User: The target is an MmcQ/YjbR family DNA-binding protein from Agromyces seonyuensis, possibly a single domain of it, and the binder is a nanobody.

Target sequence: MTMSAAEQFDLLADLLRADPDLDVDRRDSSLVVGERAFAHLDGTALVVLLPESRAVDLIDRDIAKPAAGDAPDGAHWVSIDDTSDWNELANEAHTFARGRLPGRES

Starting nanobody: QVQLVESGGGLVQAGGSLRLSCVVSGSISSFYFMGWYRQAPGKQRELVAAIDSGGSTFYVDSVKGRFTISKDNAKKTVYLQMNSLKPEDTADYFCNLKLGRNYRDQVWGQGTQVTVSS

Co-folded model of the target and the binder:
Amino acid sequence: MTMSAAEQFDLLADLLRADPDLDVDRRDSSLVVGERAFAHLDGTALVVLLPESRAVDLIDRDIAKPAAGDAPDGAHWVSIDDTSDWNELANEAHTFARGRLPGRES
Amino acid sequence: QVQLVESGGGLVQAGGSLRLSCVVSGSISSFYFMGWYRQAPGKQRELVAAIDSGGSTFYVDSVKGRFTISKDNAKKTVYLQMNSLKPEDTADYFCNLKLGRNYRDQVWGQGTQVTVSS
């Protein structure tokens, strides 16, 4: 079964919000933690906020492309077309926005 | 078949400006993604700025606010306007063209040297 990008984003948002330790809220097509937006759907692509070194790595490997938007120093929005990458990268962006190291931080 | 020719490098004082150009020649295909990379002596080549076919841009923090990437589709040219240059911007600057999302073919130019003296 092939899901649309919107359906994939809905599923991603539902999975993240189902875990109360993650403190994820959804505002239209955006996902936030503590008022910090970390992901949103733009057309058929997931746009995520990541540290610069990670954003550069993903762009170099053709996994991501540039995305519009204001970002804090040291952070960049990048666009992810391949929905198979969405779950991992959304979780990375959530961790980064939360300001904790990876692991059982939620 | 596709070639990239950079120009615009040179020697400039700190605080000065340079504009790099990257002209795409050969068989015309859609740009997927173009970037400027730089390599200082003894360092690995690093991404500086990028622009996709739709005009979305990316800048590393060290150049954000000072460098501007742009493209002219009619001239098949990508530019890097570099303002407020610092000695740490000294490097060989390379244009890179990525031809497709599902393919790792890239085209690199031969580079243009930028030297920023204090």
């Amino acid at each position: 079964m092939t899901m649309s990008a919107a359906e994939q984003f809905d599923l991603l948002a539902d999975l993240l919000r189902a875990d109360p330790d993650l403190d994820v809220d959804r505002r239209d097509s955006s996902l936030v933690v503590g008022e910090r937006a970390f992901a949103h759907l733009d057309g058929t692509a997931l746009v995520v906020l990541l540290p610069e070194s990670r954003a550069v790595d993903l762009i170099d490997r053709d996994i991501a492309k540039p995305a519009a938007g204001d970002a804090p120093d040291g952070a960049h929005w990048v666009s992810i077309d391949d929905t198979s990458d969405w779950n991992e990268l959304a979780n990375e962006a959530h961790t980064f926005a939360r300001g904790r190291l990876p692991g059982r931080e939620s | 078949q596709v070639q990239l020719v950079e120009s615009g490098g040179g020697l400039v004082q700190a605080g000065g400006s340079l504009r790099l150009s990257c002209v795409v020649s050969g068989s015309i295909s859609s740009f997927y993604f173009m970037g400027w990379y730089r390599q200082a002596p003894g360092k690995q080549r690093e991404l500086v700025a990028a622009i996709d076919s739709g005009g979305s841009t990316f800048y590393v923090d060290s150049v954000k606010g000072r460098f501007t990437i742009s493209k002219d589709n009619a001239k098949k040219t990508v530019y890097l306007q570099m303002n407020s240059l610092k000695p740490e911007d000294t490097a060989d600057y390379f244009c890179n063209l990525k031809l497709g999302r599902n393919y790792r073919d890239q085209v690199w130019g031969q580079g243009t040297q930028v030297t920023v003296s204090s």

Where is the site?

Model: It spans the target's helical residues E52 to R61, loop residues including D62, K65, P66, D81 and D82, and strand residues such as H76. Numbering is sequential along each chain, with no antibody scheme. All structures and binding effects here are computed estimates, untested by experiment.

User: The first round is K98->Q in the nanobody's CDR3. The lysine forms a salt bridge with target D62. How does this alter the interaction?

Model: The predicted interaction is diminished, so the start remains the baseline. The variant has no reliable placement on the target, probably because neutral glutamine lacks lysine's attraction to this acidic patch.

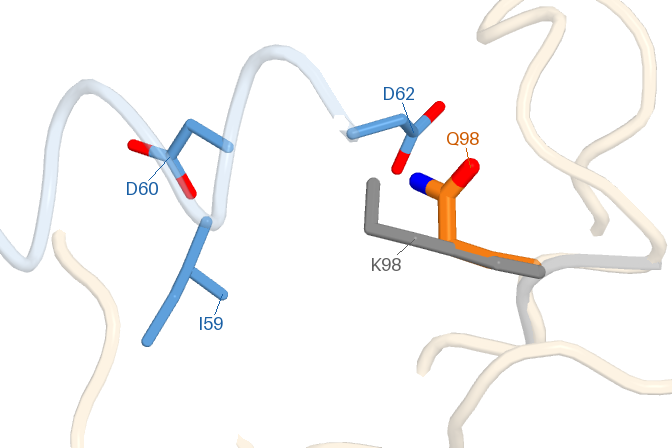
K98->Q overlaid on the earlier pose near I59, D60 and D62, with the old side chain gray, the new one orange and target residues blue. The close-ups each come from a single predicted structure, whose polar contacts are dashed; the discussion ignores those that don't recur across predictions.

User: Next is S56->I in CDR2, where serine rests against target P66. Is this a poorer binder than the baseline?

Model: No, it is predicted to be a better binder and becomes the baseline. Isoleucine reaches target A67 as well as P66, and its larger nonpolar surface likely suits that greasy stretch of loop.

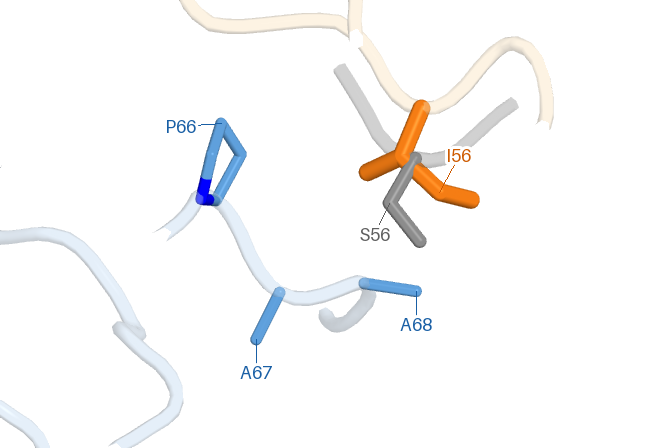
S56->I beside target P66, A67 and A68.

User: K98->V replaces the lysine paired with target D62. Would it bind less well?

Model: Yes, far less well in the prediction, and K98 stays. No dependable pose emerges. Valine loses the charge, as glutamine does, and also lacks reach and a polar tip, which may explain the larger drop.

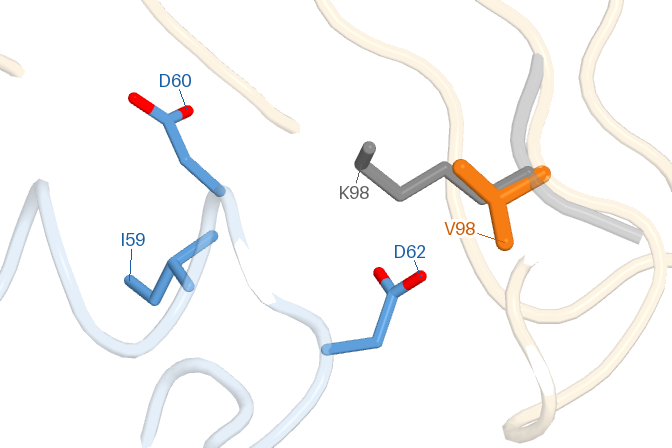
K98->V overlaid on the earlier pose near target I59, D60 and D62.

User: Now I56->D, Y59->L and R104->K together. I56 contacts target P66 and A67, Y59 grazes target E52 and H76, and R104 has no lasting contact. Tighter, looser or the same?

Model: Much looser, as modeled, so the baseline holds. The binding arrangement becomes uncertain. Aspartate seems ill suited to a nonpolar patch on an acidic target, but the other mutations could contribute too.

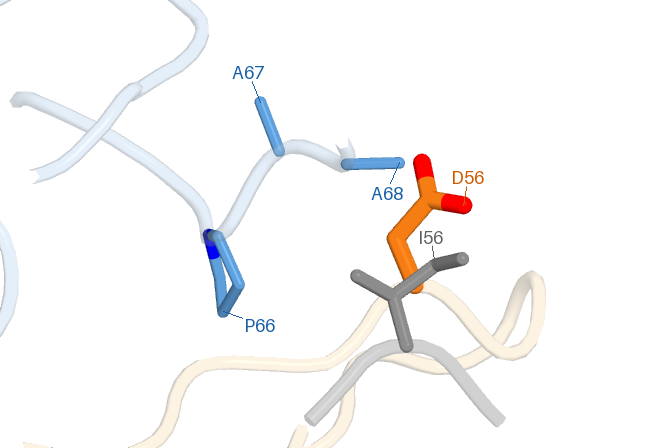
I56->D beside target P66, A67 and A68.

User: What does R104->Y alone do to the interaction? This CDR3 arginine holds no target residue steadily.

Model: It greatly weakens the predicted interaction and is dropped. The nanobody has no trustworthy pose, which the contacts do not explain. The arginine might supply long-range attraction or shape the loop.

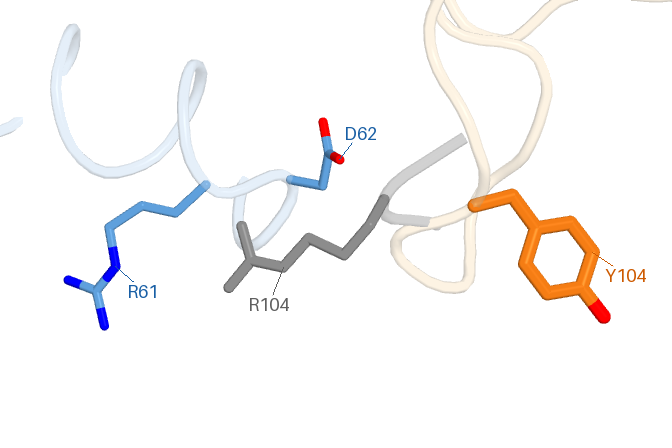
R104->Y overlaid on the earlier pose near target R61 and D62.

User: R101->H changes a CDR3 arginine that lies against target D81 in a salt bridge. Is the variant a poorer binder?

Model: Yes, a far poorer one by prediction, so R101 stays. Its placement is unresolved. Histidine is shorter and mostly neutral, so it probably cannot sustain the pairing with D81.

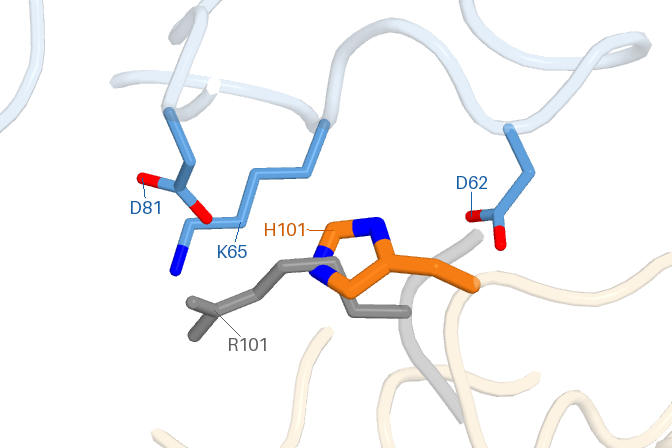
R101->H near target D62, K65 and D81.

User: Take T57->N, R101->N and Y103->F. T57 brushes target P66, R101 pairs with target D81, and Y103 skims target D62. Would this bind less well?

Model: Yes, it is expected to bind much less well, and none of these is kept. No convincing complex forms. Losing the charge at 101 is a plausible cause, as with histidine, though this round cannot separate the mutations.

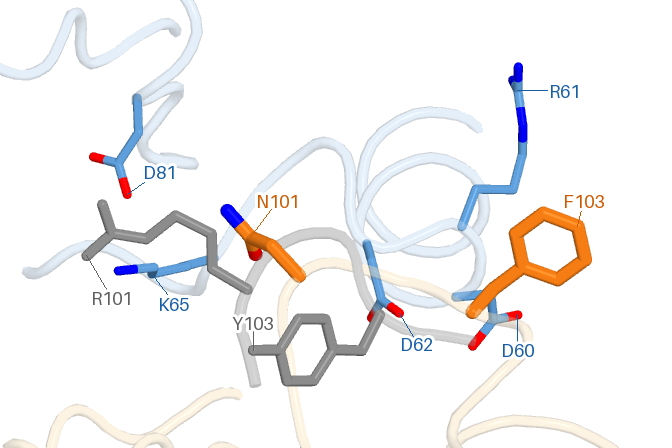
R101->N and Y103->F near target D60, R61, D62, K65 and D81.

User: What is the verdict on R104->H, at the arginine with no steady partner?

Model: Far looser in the prediction, and the baseline is unchanged. Again the pose is unreliable. Histidine and tyrosine each remove a positive charge and alter the side chain's shape, so either could be responsible. Direct contacts offer no answer.

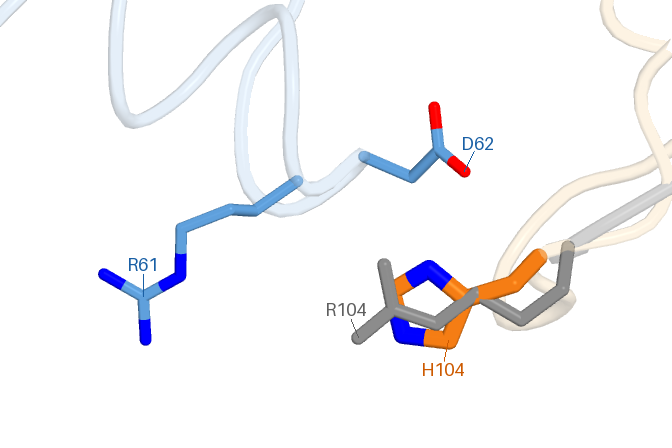
R104->H near target R61 and D62.

User: Next come F33->M, T57->M and F58->S. F33 in CDR1 touches target I59, T57 grazes target P66, and F58 in CDR2 covers target V56, I59, P66 and H76. How does the interaction change?

Model: It is predicted to weaken, so these are set aside. The nanobody adopts a different pose: M33 meets target M3, E7 and L11, M57 brushes M3, and S58 contacts M3 and hydrogen-bonds to Q8. Removing the F58 ring may release the original site, although no mutation is isolated here.

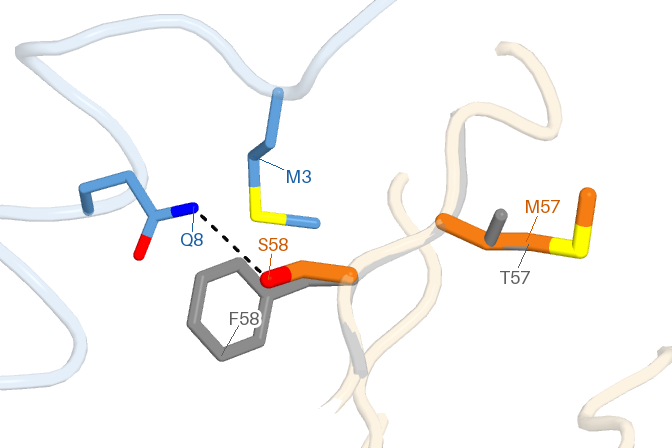
F58->S and T57->M near target M3 and Q8, with the old binder overlaid on the new pose.

User: Consider F58->V, Y59->I and Y103->S. F58 spans that same patch, while Y59 lightly touches target E52 and H76, and Y103 target D62. Is this a poorer binder?

Model: Yes, the computed binding is far poorer, and the baseline stands. There is no settled pose. F58 has the most extensive contacts of the replaced residues, making its loss the leading suspect.

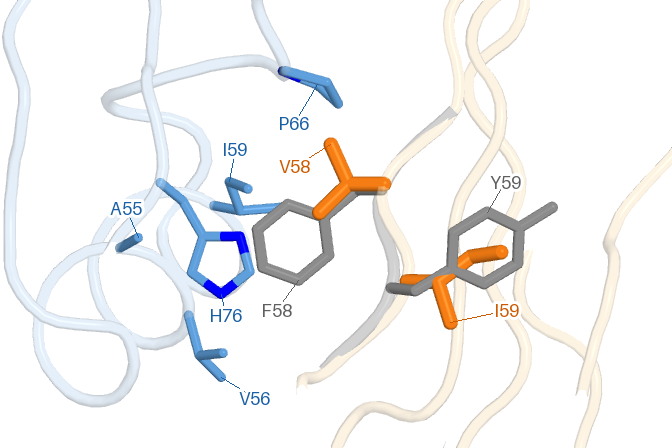
F58->V and Y59->I overlaid on the earlier pose near target A55, V56, I59, P66 and H76.

User: F33->L alone replaces the ring that sits against target I59. Would it bind less well?

Model: No, it is predicted to bind far better and joins I56 in the baseline. L33 contacts target P66 instead, and nanobody K98 gains a hydrogen bond to the backbone of target D60. The smaller side chain may let the surfaces settle together more snugly.

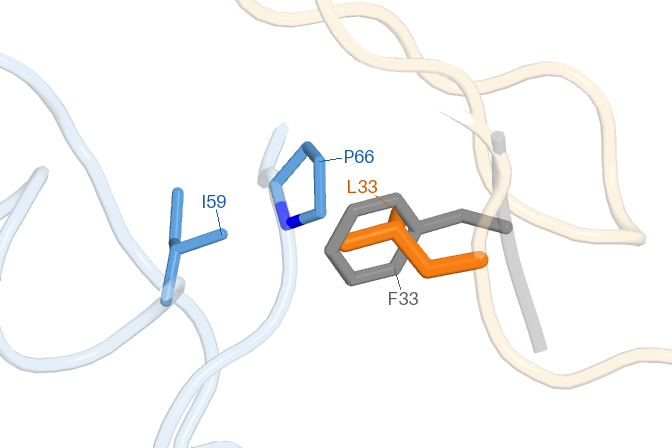
F33->L beside target I59 and P66.

User: L99->E changes a CDR3 leucine with no persistent target contact. Tighter, looser or the same?

Model: Looser, according to the prediction, so L99 stays. Glutamate finds no steady partner either, while nanobody Y32 loses its contact with target K65 and R101 loses its salt bridge to target D81. The added negative charge may shift the neighboring loops or oppose the acidic surface.

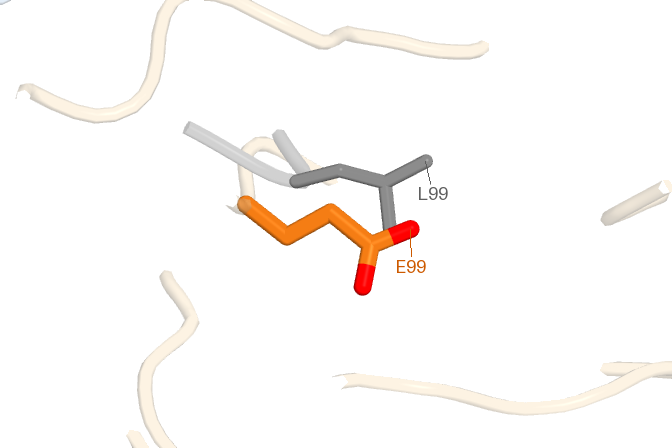
L99->E, with no target residue close enough to be drawn.

User: Now F58->V by itself. In this baseline the ring contacts target A55, V56, I59, P66 and H76. What happens to the interaction?

Model: The modeled interaction is sharply diminished, and F58 is retained. No credible pose remains. Being hydrophobic is apparently not enough here, as valine is probably too small to span the patch.

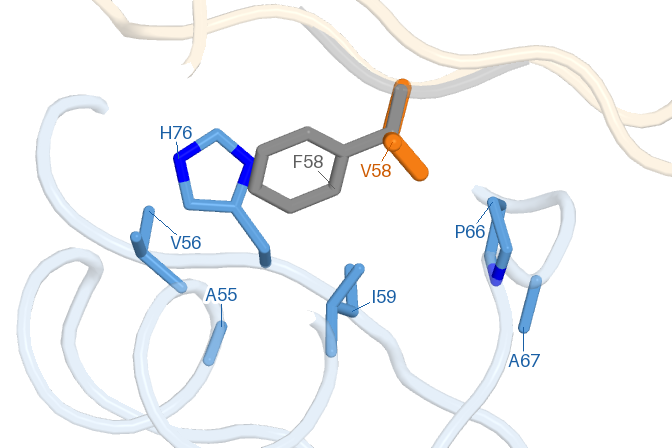
F58->V overlaid on the earlier pose near target A55, V56, I59, P66, A67 and H76.

User: This round combines Y32->R, L33->T and Y103->G. Y32 leans on target K65, L33 on target P66, and Y103 on target R61 and D62. Is it a poorer binder?

Model: No, it is a better binder in the prediction, and all three enter the baseline. R32 contacts target D62 and K65 and forms salt bridges with D62 and D81. T33 only grazes K65 and P66, while G103 makes a backbone-to-backbone hydrogen bond with target R61. Nanobody Y37 and K98 now press against target D60, though K98 gives up its salt bridge to D62. The new charge plausibly suits the acidic patch, and glycine may allow a closer approach, but the credit belongs to the set.

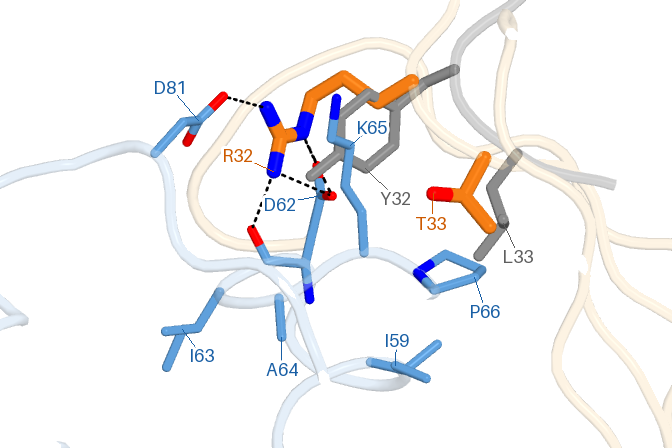
Y32->R and L33->T near target I59, D62, K65, P66 and D81.

User: Then R32->K, T57->F and R101->Y. R32 bridges target D62 and D81, and T57 skims target P66 and A67. R101 now bridges target D81 and D82 and has a backbone hydrogen bond to D62. Would this bind less well?

Model: Yes, much less well as computed, so the baseline is kept. The pose becomes doubtful. Tyrosine removes the charge at 101, echoing the earlier losses there, but lysine's smaller charged group or the bulk at 57 may also matter.

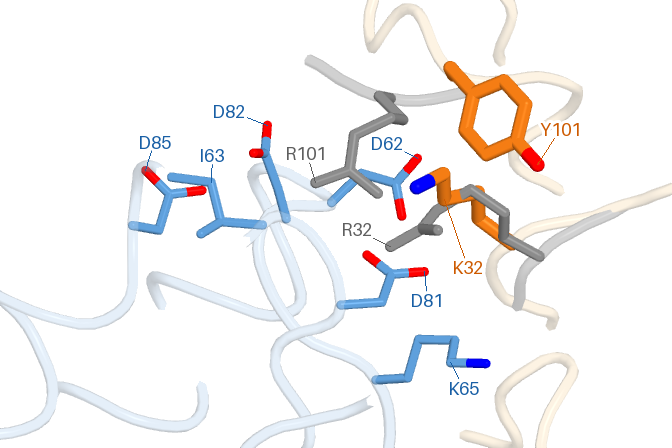
R32->K and R101->Y overlaid on the earlier pose near target D62, K65, D81, D82 and D85.

User: What is the verdict on F58->M, G100->V and N102->S? F58 covers its usual patch, G100 brushes target D62, and N102 brushes target R61 and D62.

Model: Looser by prediction, and none carries forward. M58 keeps target I59, P66 and H76 but loses A55 and V56, and neither V100 nor S102 makes a lasting contact. Methionine seems to replace the ring only partly, though the CDR3 mutations may share the blame.

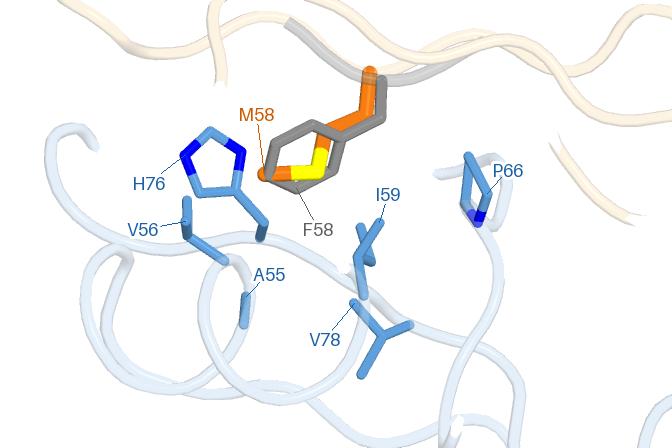
F58->M near target A55, V56, I59, P66, H76 and V78.

User: I51->V trims a CDR2 residue that just reaches target P66. How does it alter the interaction?

Model: It leaves the predicted interaction about the same, so I51 stays. Valine has no steady target contact, suggesting that the original light touch contributes little.

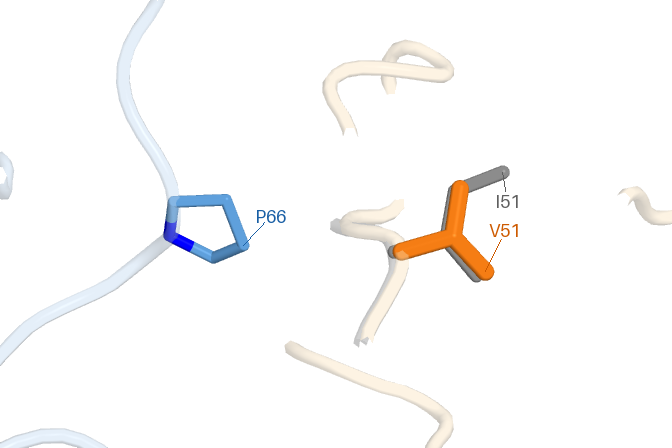
I51->V near target P66.

User: Which design is best overall?

Model: The baseline from round 14, which differs from the start by Y32->R, F33->T, S56->I and Y103->G. It is predicted to bind far better than the start, with a confidently modeled interface.

Final nanobody: QVQLVESGGGLVQAGGSLRLSCVVSGSISSFRTMGWYRQAPGKQRELVAAIDSGGITFYVDSVKGRFTISKDNAKKTVYLQMNSLKPEDTADYFCNLKLGRNGRDQVWGQGTQVTVSS

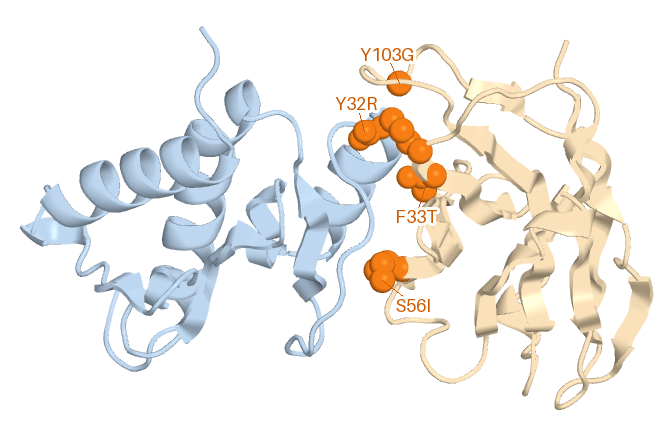
The whole final complex, with the target pale blue, the nanobody pale orange and the side chains that differ from the start as orange spheres.

User: What does this target want from a binder?

Model: The predictions favor nonpolar cover for the patch around target V56, I59 and P66. On the nanobody, that means a broad ring at 58, a hydrophobic side chain such as isoleucine at 56, and something smaller than phenylalanine at 33. Framework L47 also lies against target V56 and I59, and Y37 hydrogen-bonds to target D60, though neither is varied here.

They also favor long, positive side chains facing target D60, D62, D81 and D82: the nanobody's K98 and R101, and probably R32, which arrives together with T33 and G103. R104 is worth keeping despite having no steady contact. The changes to avoid are shrinking F58, neutralizing K98, R101 or R104, and adding negative charge at 99 or, less certainly, at 56.